Shaping an antibody Fv against an ArsR-type helix-turn-helix protein

An aspartate in a loop of the target faces a lysine, an arginine and an asparagine of the starting antibody, with helical surface on either side. The target is an HTH arsR-type domain-containing protein from unclassified Flavobacteriales, possibly just one domain of it. All structures and binding effects here come from computation, not measurement.

Target sequence: MINKDNRITQTASLLKAIGHPIRVDIILCLSQNRNMTVTELCNTLDVPQPILSLHLGVLRKLNVLAVKKSGKRSIYSVLDISVKQIINIIYHTRISN

Starting Fv: VH: QVQLQQSGDDLVKPGASVKLSCKASGYTFSKEKIDWIKQRPGQGLEWIGRINLYLGRIYYNEIFKGKATLTVDISSSTAYIQLSSLSSEDSAVYFCARGSRFMSGMDYWGQGTSVTVSS VL: DIQMTQSPASLSASVGETVTITCRTSGDIYDSLAWYQQKQGKSPQLLVYNADDLLDGVPSRFSGSGSVTQYTLKISSLQPEDFGNYYCQHSVAAPHTFGGGTKVEIK

Structure prediction before any mutation:
């Protein structure tokens, strides 16, 4: 009983956390372009790096994204396949024109 | 071959409007960015704005809001800039340039269109 | 808005010399910087993107470096075709401001 209530709360918290326009943009972008540096994401999404880094931090802490260091670059990718699938389904089937 | 072909030079009267075109070829137009840049004679480069076609969003330098209007026709792979209420300060060469979504710079530039505002 | 201060405004150098152009920014631009060359009467041409990545086809005597708020373009072994104007530009946030330019003249 307690574990079921905790999972509902955690699911709701995850959905609330990924429900930001910039974070949805990040997830969709990485779904289409597997691995991207912070600079490439900023250029693609036209988002200033301090703002983008904040949102990347939220998604990394939630284990939605993975980060790999390669020299001076931080390379991001989607880690949570379920989140990727949910966002893509909503965007492409429910909201797409 | 990526190319940006700009419309021909214009001589216009003060107070009029002009619409300049930038036709793109050799790449997927709808997935990249088009920036517009002003250069007055003997002066440096001044960023006007950007159309991010990947996102469908337009960004302006605040000093050009109300002066410049950026539009696009996807079907013809053509970007436009309309300059309104022209004055002598608007006499310049106007460039379009492709902003790659993967790099910080603009890798291909049009040849420029010269706009001359004469009384 | 990020302010871009480019120096020097002009320089003269001989063929074979090494020259350095500096671009300072009023805030961190996270290496979102490009360098352009513009010859008189022509469109600008991209040389360096992401601060230190050389565009394919640009001679290796060009190199970019720097970080945070200070960036440099270095031209090693200056050639006659390198004269012209050079501009930096940041892409961290709109407006994507250019530096004031550097005119490079060959002695």

Numbering is sequential along each chain. Binder residues are marked HC (heavy chain) or LC (light chain), and unmarked residues are the target's. Each variant is built on and compared with the incumbent, the best design so far.

1. In CDR-H2, HC Leu55 rests on Leu45 and HC Tyr59 on Asp46. Can HC L55F with HC Y59D be regarded as beneficial for binding? Prediction: No, the pair is highly detrimental, and the start remains the incumbent. No reliable pose emerges. A carboxylate beside Asp46 may be repelled, though either change could be responsible.

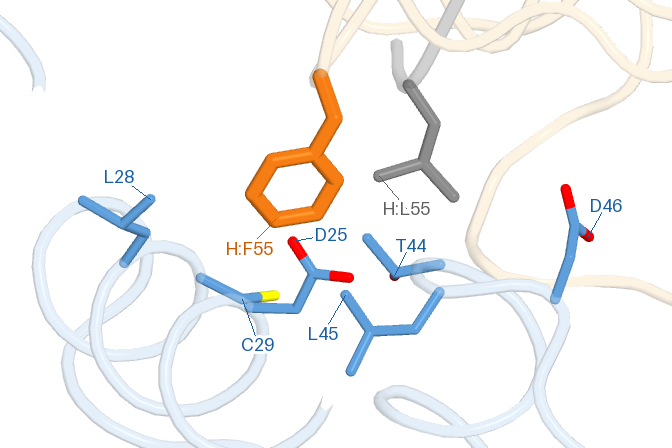
HC L55F near Asp25, Leu45 and Asp46, with the old side chain gray, the new one orange and target residues blue. In every panel, a dashed line is a polar contact in that particular model; the text follows the consensus of the predictions, so the two can differ.

2. HC Tyr54 hydrogen-bonds to Gln32 and lies against Thr44. Is HC Y54S positive, negative or null for affinity? Prediction: Strongly negative, most likely, so it is dropped. The binder cannot be placed with confidence. Serine keeps a hydroxyl but presumably lacks the reach and packing surface of the ring.

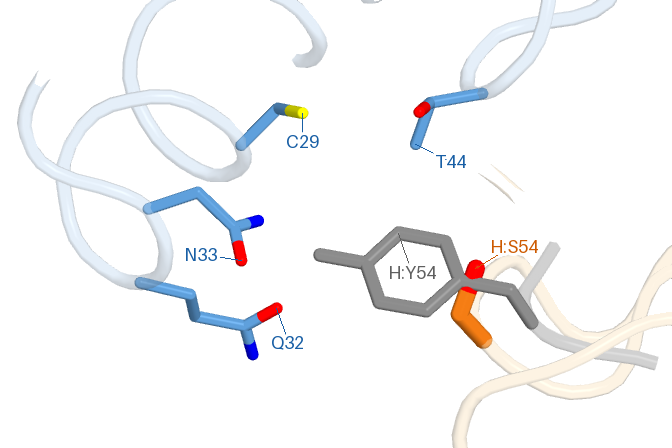
HC Y54S beside Cys29, Gln32, Asn33 and Thr44.

3. Besides HC Tyr54's contacts, HC Arg57 forms a salt bridge with Asp25, HC Phe102 meets Glu40, and LC Tyr30 covers Gln49 and Pro50. Do HC Y54F, HC R57K, HC F102W and LC Y30S weaken the hold on the target? Prediction: Yes, greatly, and none is kept. With no dependable pose and several contacts altered at once, the cause cannot be singled out.

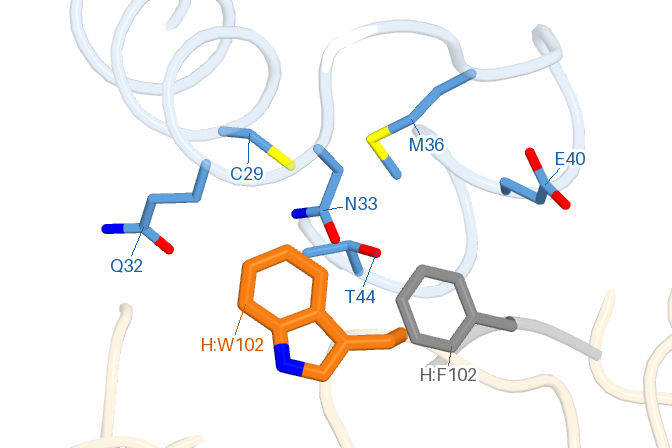
HC F102W near Asn33, Met36, Glu40 and Thr44.

4. HC Ser100 in CDR-H3 grazes Asn43, while HC Tyr54 holds Gln32 and Thr44. Is HC Y54H with HC S100Y neutral for binding? Prediction: No, it is very detrimental and is discarded. The pose is again uncertain. Histidine may fall short of Gln32, or the new tyrosine may crowd its loop.

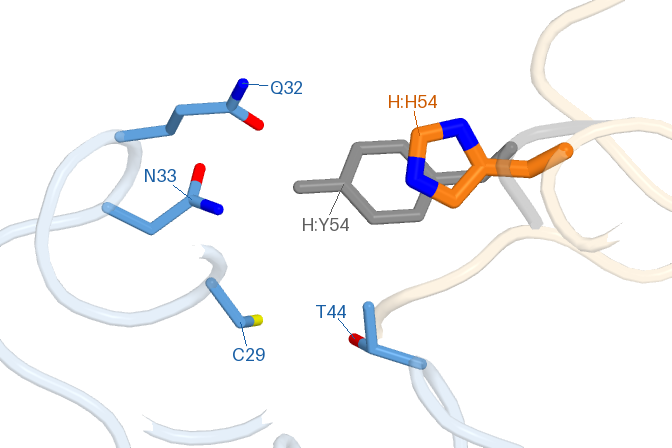
HC Y54H among Cys29, Gln32, Asn33 and Thr44.

5. HC Asn52 hydrogen-bonds to Asp46 and the Thr44 backbone, HC Tyr54 and HC Leu55 contact Gln32, Thr44 and Leu45, and LC Ser91 has no stable partner. Do HC N52L, HC Y54R, HC L55I and LC S91G benefit engagement? Prediction: No, they harm it severely, and the start stands. No credible pose results. Leucine cannot make the asparagine's side-chain hydrogen bonds, which is one possible cause.

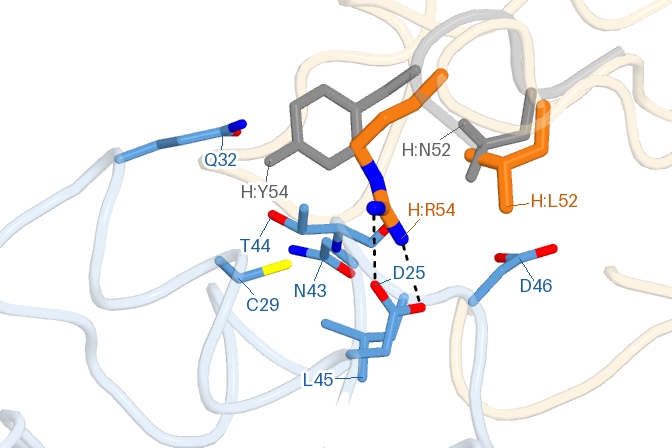
HC Y54R and HC N52L near Gln32, Thr44, Leu45 and Asp46.

6. LC Val92 in CDR-L3 only brushes Val47, Pro48 and Gln49. How does LC V92L rate for affinity? Prediction: Positive, most likely, and it becomes the incumbent. Leucine settles against Pro48, probably because its extra length brings a nonpolar surface up to the proline ring.

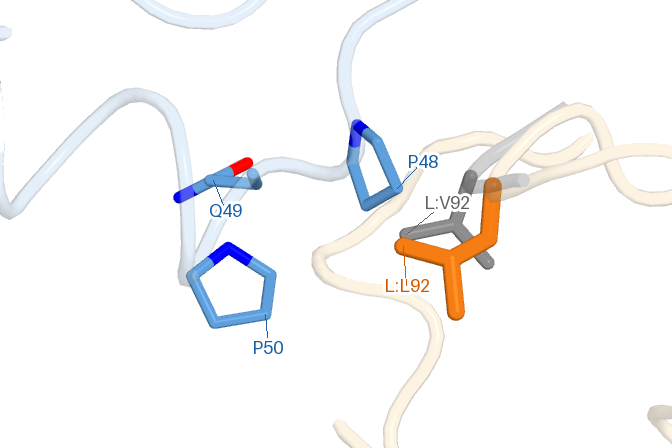
LC V92L beside Pro48, Gln49 and Pro50.

7. HC Arg101 hydrogen-bonds to Asn33 and leans on Thr44. Does HC R101Y loosen the hold? Prediction: Yes, the hold is reduced, so arginine stays. Tyrosine lies on Glu40 and Thr44, and its backbone bonds to Asn43. However, the Asn33 bond disappears and HC Phe102 loses Glu40, suggesting that the ring displaces its neighbour.

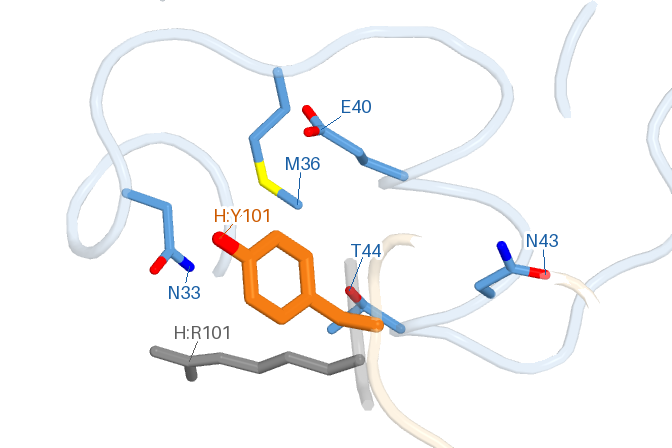
HC R101Y with Asn33, Glu40, Asn43 and Thr44.

8. HC Ser100 skims Asn43, and LC Ser32 has no lasting target contact. Is HC S100H with LC S32A neutral for binding? Prediction: No, it is beneficial, and both enter the incumbent. Neither new residue steadily touches the target, but the HC Phe102 backbone gains a hydrogen bond to Asn43. The effect may be indirect, through loop shape.

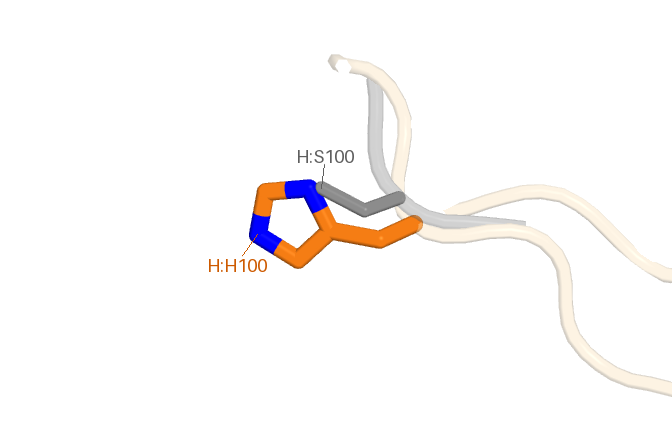
HC S100H, with no target residue close enough to draw.

9. LC Leu92 sits on Pro48, while LC Ala94 has no regular partner. Can LC L92Y with LC A94M be considered beneficial for binding? Prediction: Yes, and both are carried forward. Tyrosine spans Pro48 and Pro50, and methionine reaches Asp46. The added packing plausibly helps, though this variant cannot divide the credit.

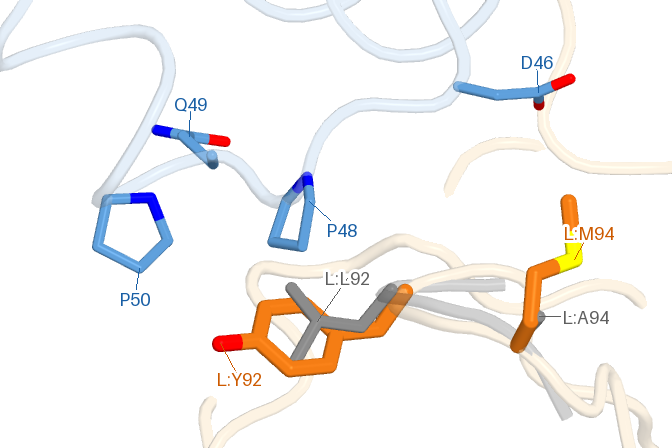
LC L92Y and LC A94M near Asp46, Pro48 and Pro50.

10. HC Leu55 touches Leu45, HC Phe102 covers Met36 and Glu40 and bonds to Asn43, HC Ser104 grazes Asn43, and LC Tyr92 spans both prolines. How do HC L55F, HC F102Y, HC S104V and LC Y92H rate for affinity? Prediction: Strongly negative, most likely, so all are dropped. HC Phe55 adds packing on Asp25, and HC Tyr102 bonds to Asn33 but loses the backbone bond to Asn43. HC Tyr54 trades packing on Gln32 for a bond to Asn33. These shifts do not explain so large a fall.

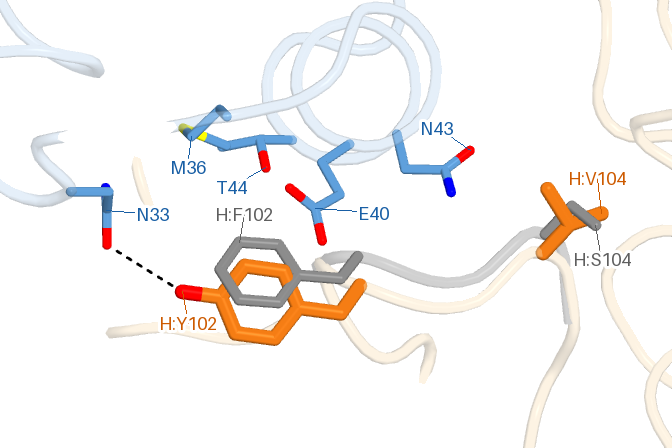
HC F102Y and HC S104V near Asn33, Met36, Glu40 and Asn43.

11. HC Leu55 lies on Leu45, and HC Arg101 grips Thr44 through packing and backbone hydrogen bonds. Do HC L55K and HC R101K reduce the hold? Prediction: Yes, and the incumbent stays. HC Lys55 pairs with Asp25 and bonds to the Leu45 backbone, while HC Lys101 keeps Thr44 and adds Asn33. Despite these and other gains, two salt bridges vanish, HC Arg57 with Asp25 and HC Lys33 with Asp46. The new charge may compete with established ones.

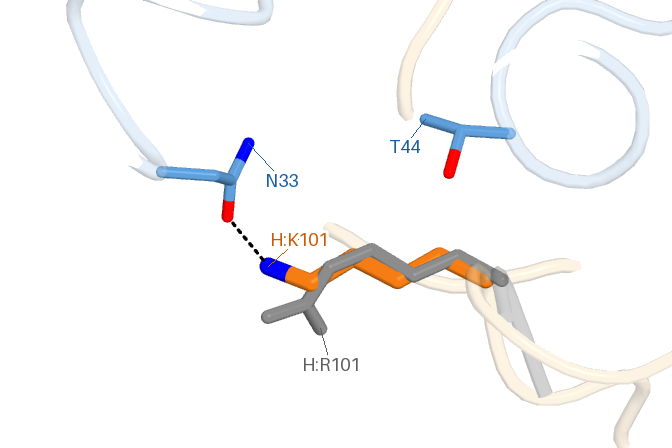
HC R101K beside Asn33 and Thr44.

12. LC Tyr92 rests on Pro48 and Pro50. Is LC Y92W a neutral change for binding? Prediction: No, it is highly detrimental and is set aside. Tryptophan touches the same prolines, so the contacts offer no explanation. Its double ring may simply be too bulky.

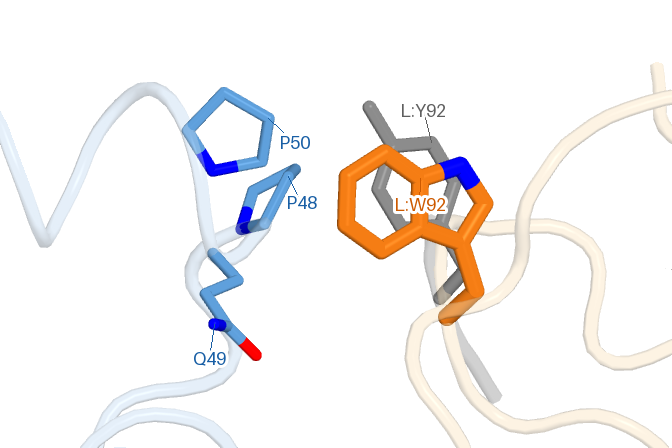
LC Y92W against Pro48, Gln49 and Pro50.

13. With LC Tyr92 still on both prolines, does LC Y92M benefit engagement? Prediction: No, it makes little difference, and tyrosine remains. Methionine touches only Pro48, which suggests that neither an aromatic ring nor the Pro50 contact is essential here.

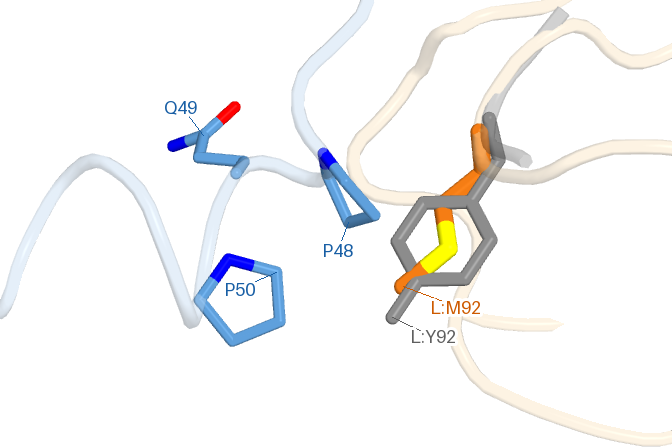
LC Y92M alongside Pro48, Gln49 and Pro50.

14. HC Tyr54 nestles against Cys29, Gln32 and Thr44 and hydrogen-bonds to Gln32, while LC Met94 touches Asp46. How does HC Y54F with LC M94A rate for affinity? Prediction: Negative, most likely, so neither is kept. Phenylalanine preserves the packing without the hydrogen bond, and alanine no longer reaches Asp46. Either loss could matter.

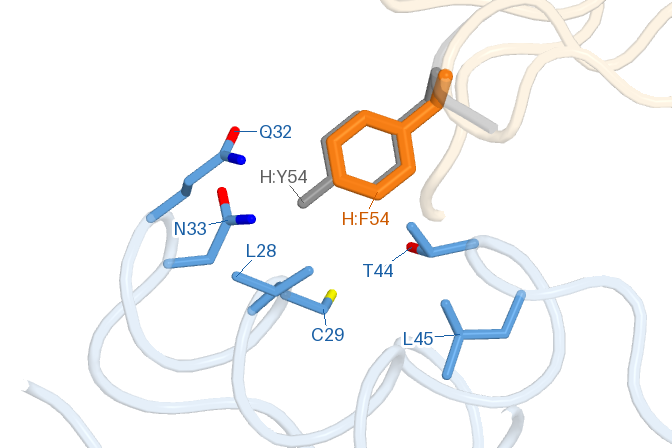
HC Y54F among Cys29, Gln32, Asn33 and Thr44.

15. HC Arg50 forms a salt bridge with Asp46, and HC Tyr54 lies against Cys29, Gln32 and Thr44. Do HC R50K and HC Y54L weaken the hold? Prediction: Yes, and the incumbent is unchanged. Lysine retains the bridge, but leucine merely brushes Thr44, making the missing tyrosine the likelier cause.

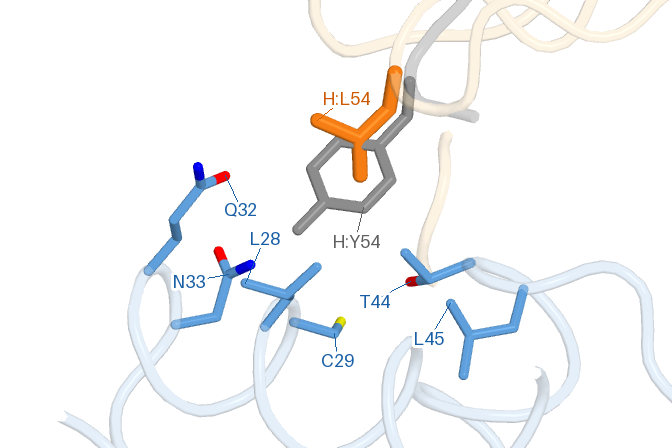
HC Y54L near Cys29, Gln32 and Thr44.

16. HC Gly99 has no stable contact, and HC Phe102 covers Met36 and Glu40 with a backbone bond to Asn43. LC Tyr92 spans the prolines, and LC His96 grazes Asp46. Are HC G99A, HC F102L, LC Y92L and LC H96L together neutral for binding? Prediction: No, they are beneficial, and all are adopted. HC Leu102 keeps only Glu40 and LC Leu92 only Pro48, while HC Ala99 and LC Leu96 have no steady target contact. HC Ser104 now bonds to Asn43, and HC Tyr54 bonds to Asn33 while losing its packing on Gln32. The loops may sit better, but no single change can be credited.

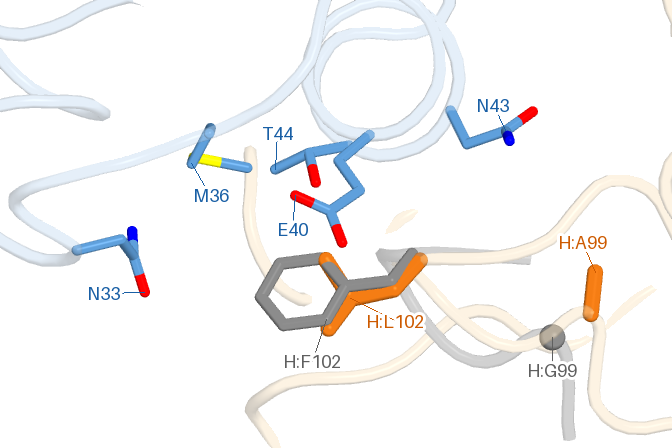
HC F102L and HC G99A near Met36, Glu40 and Asn43.

This variant is the best overall, with a confidently modelled interface and far better predicted binding than the start. It carries HC G99A, S100H and F102L, and LC S32A, V92L, A94M and H96L.

Final Fv: VH: QVQLQQSGDDLVKPGASVKLSCKASGYTFSKEKIDWIKQRPGQGLEWIGRINLYLGRIYYNEIFKGKATLTVDISSSTAYIQLSSLSSEDSAVYFCARAHRLMSGMDYWGQGTSVTVSS VL: DIQMTQSPASLSASVGETVTITCRTSGDIYDALAWYQQKQGKSPQLLVYNADDLLDGVPSRFSGSGSVTQYTLKISSLQPEDFGNYYCQHSLAMPLTFGGGTKVEIK

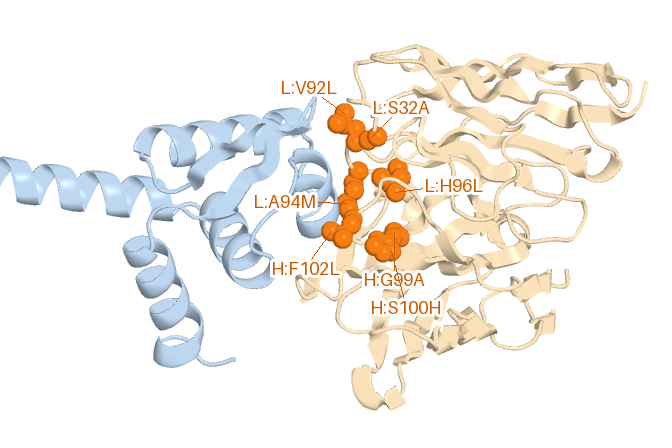
The final complex, with the target pale blue, the binder pale orange and side chains that differ from the start as orange spheres.

What does this target want? The predictions favor positive charges and hydrogen-bond donors around Asp46, supplied by HC Lys33, HC Arg50 and HC Asn52, with HC Arg57 paired to Asp25. They favor tyrosine at HC 54, for both packing and bonds to Gln32 and Asn33, and nonpolar HC Leu55 on Leu45. CDR-H3 is modelled holding Asn43 and Thr44, partly through its backbone, with arginine preferred to tyrosine at HC 101. Pro48 suits leucine, methionine or tyrosine at LC 92, and the best designs place LC Met94 against Asp46.

The predictions argue against serine at HC 54, tyrosine at HC 101 and tryptophan at LC 92. On the weaker evidence of combined changes, they also discourage other replacements at HC 54 and HC 55, an acid near Asp46, and new contacts gained at the cost of existing salt bridges.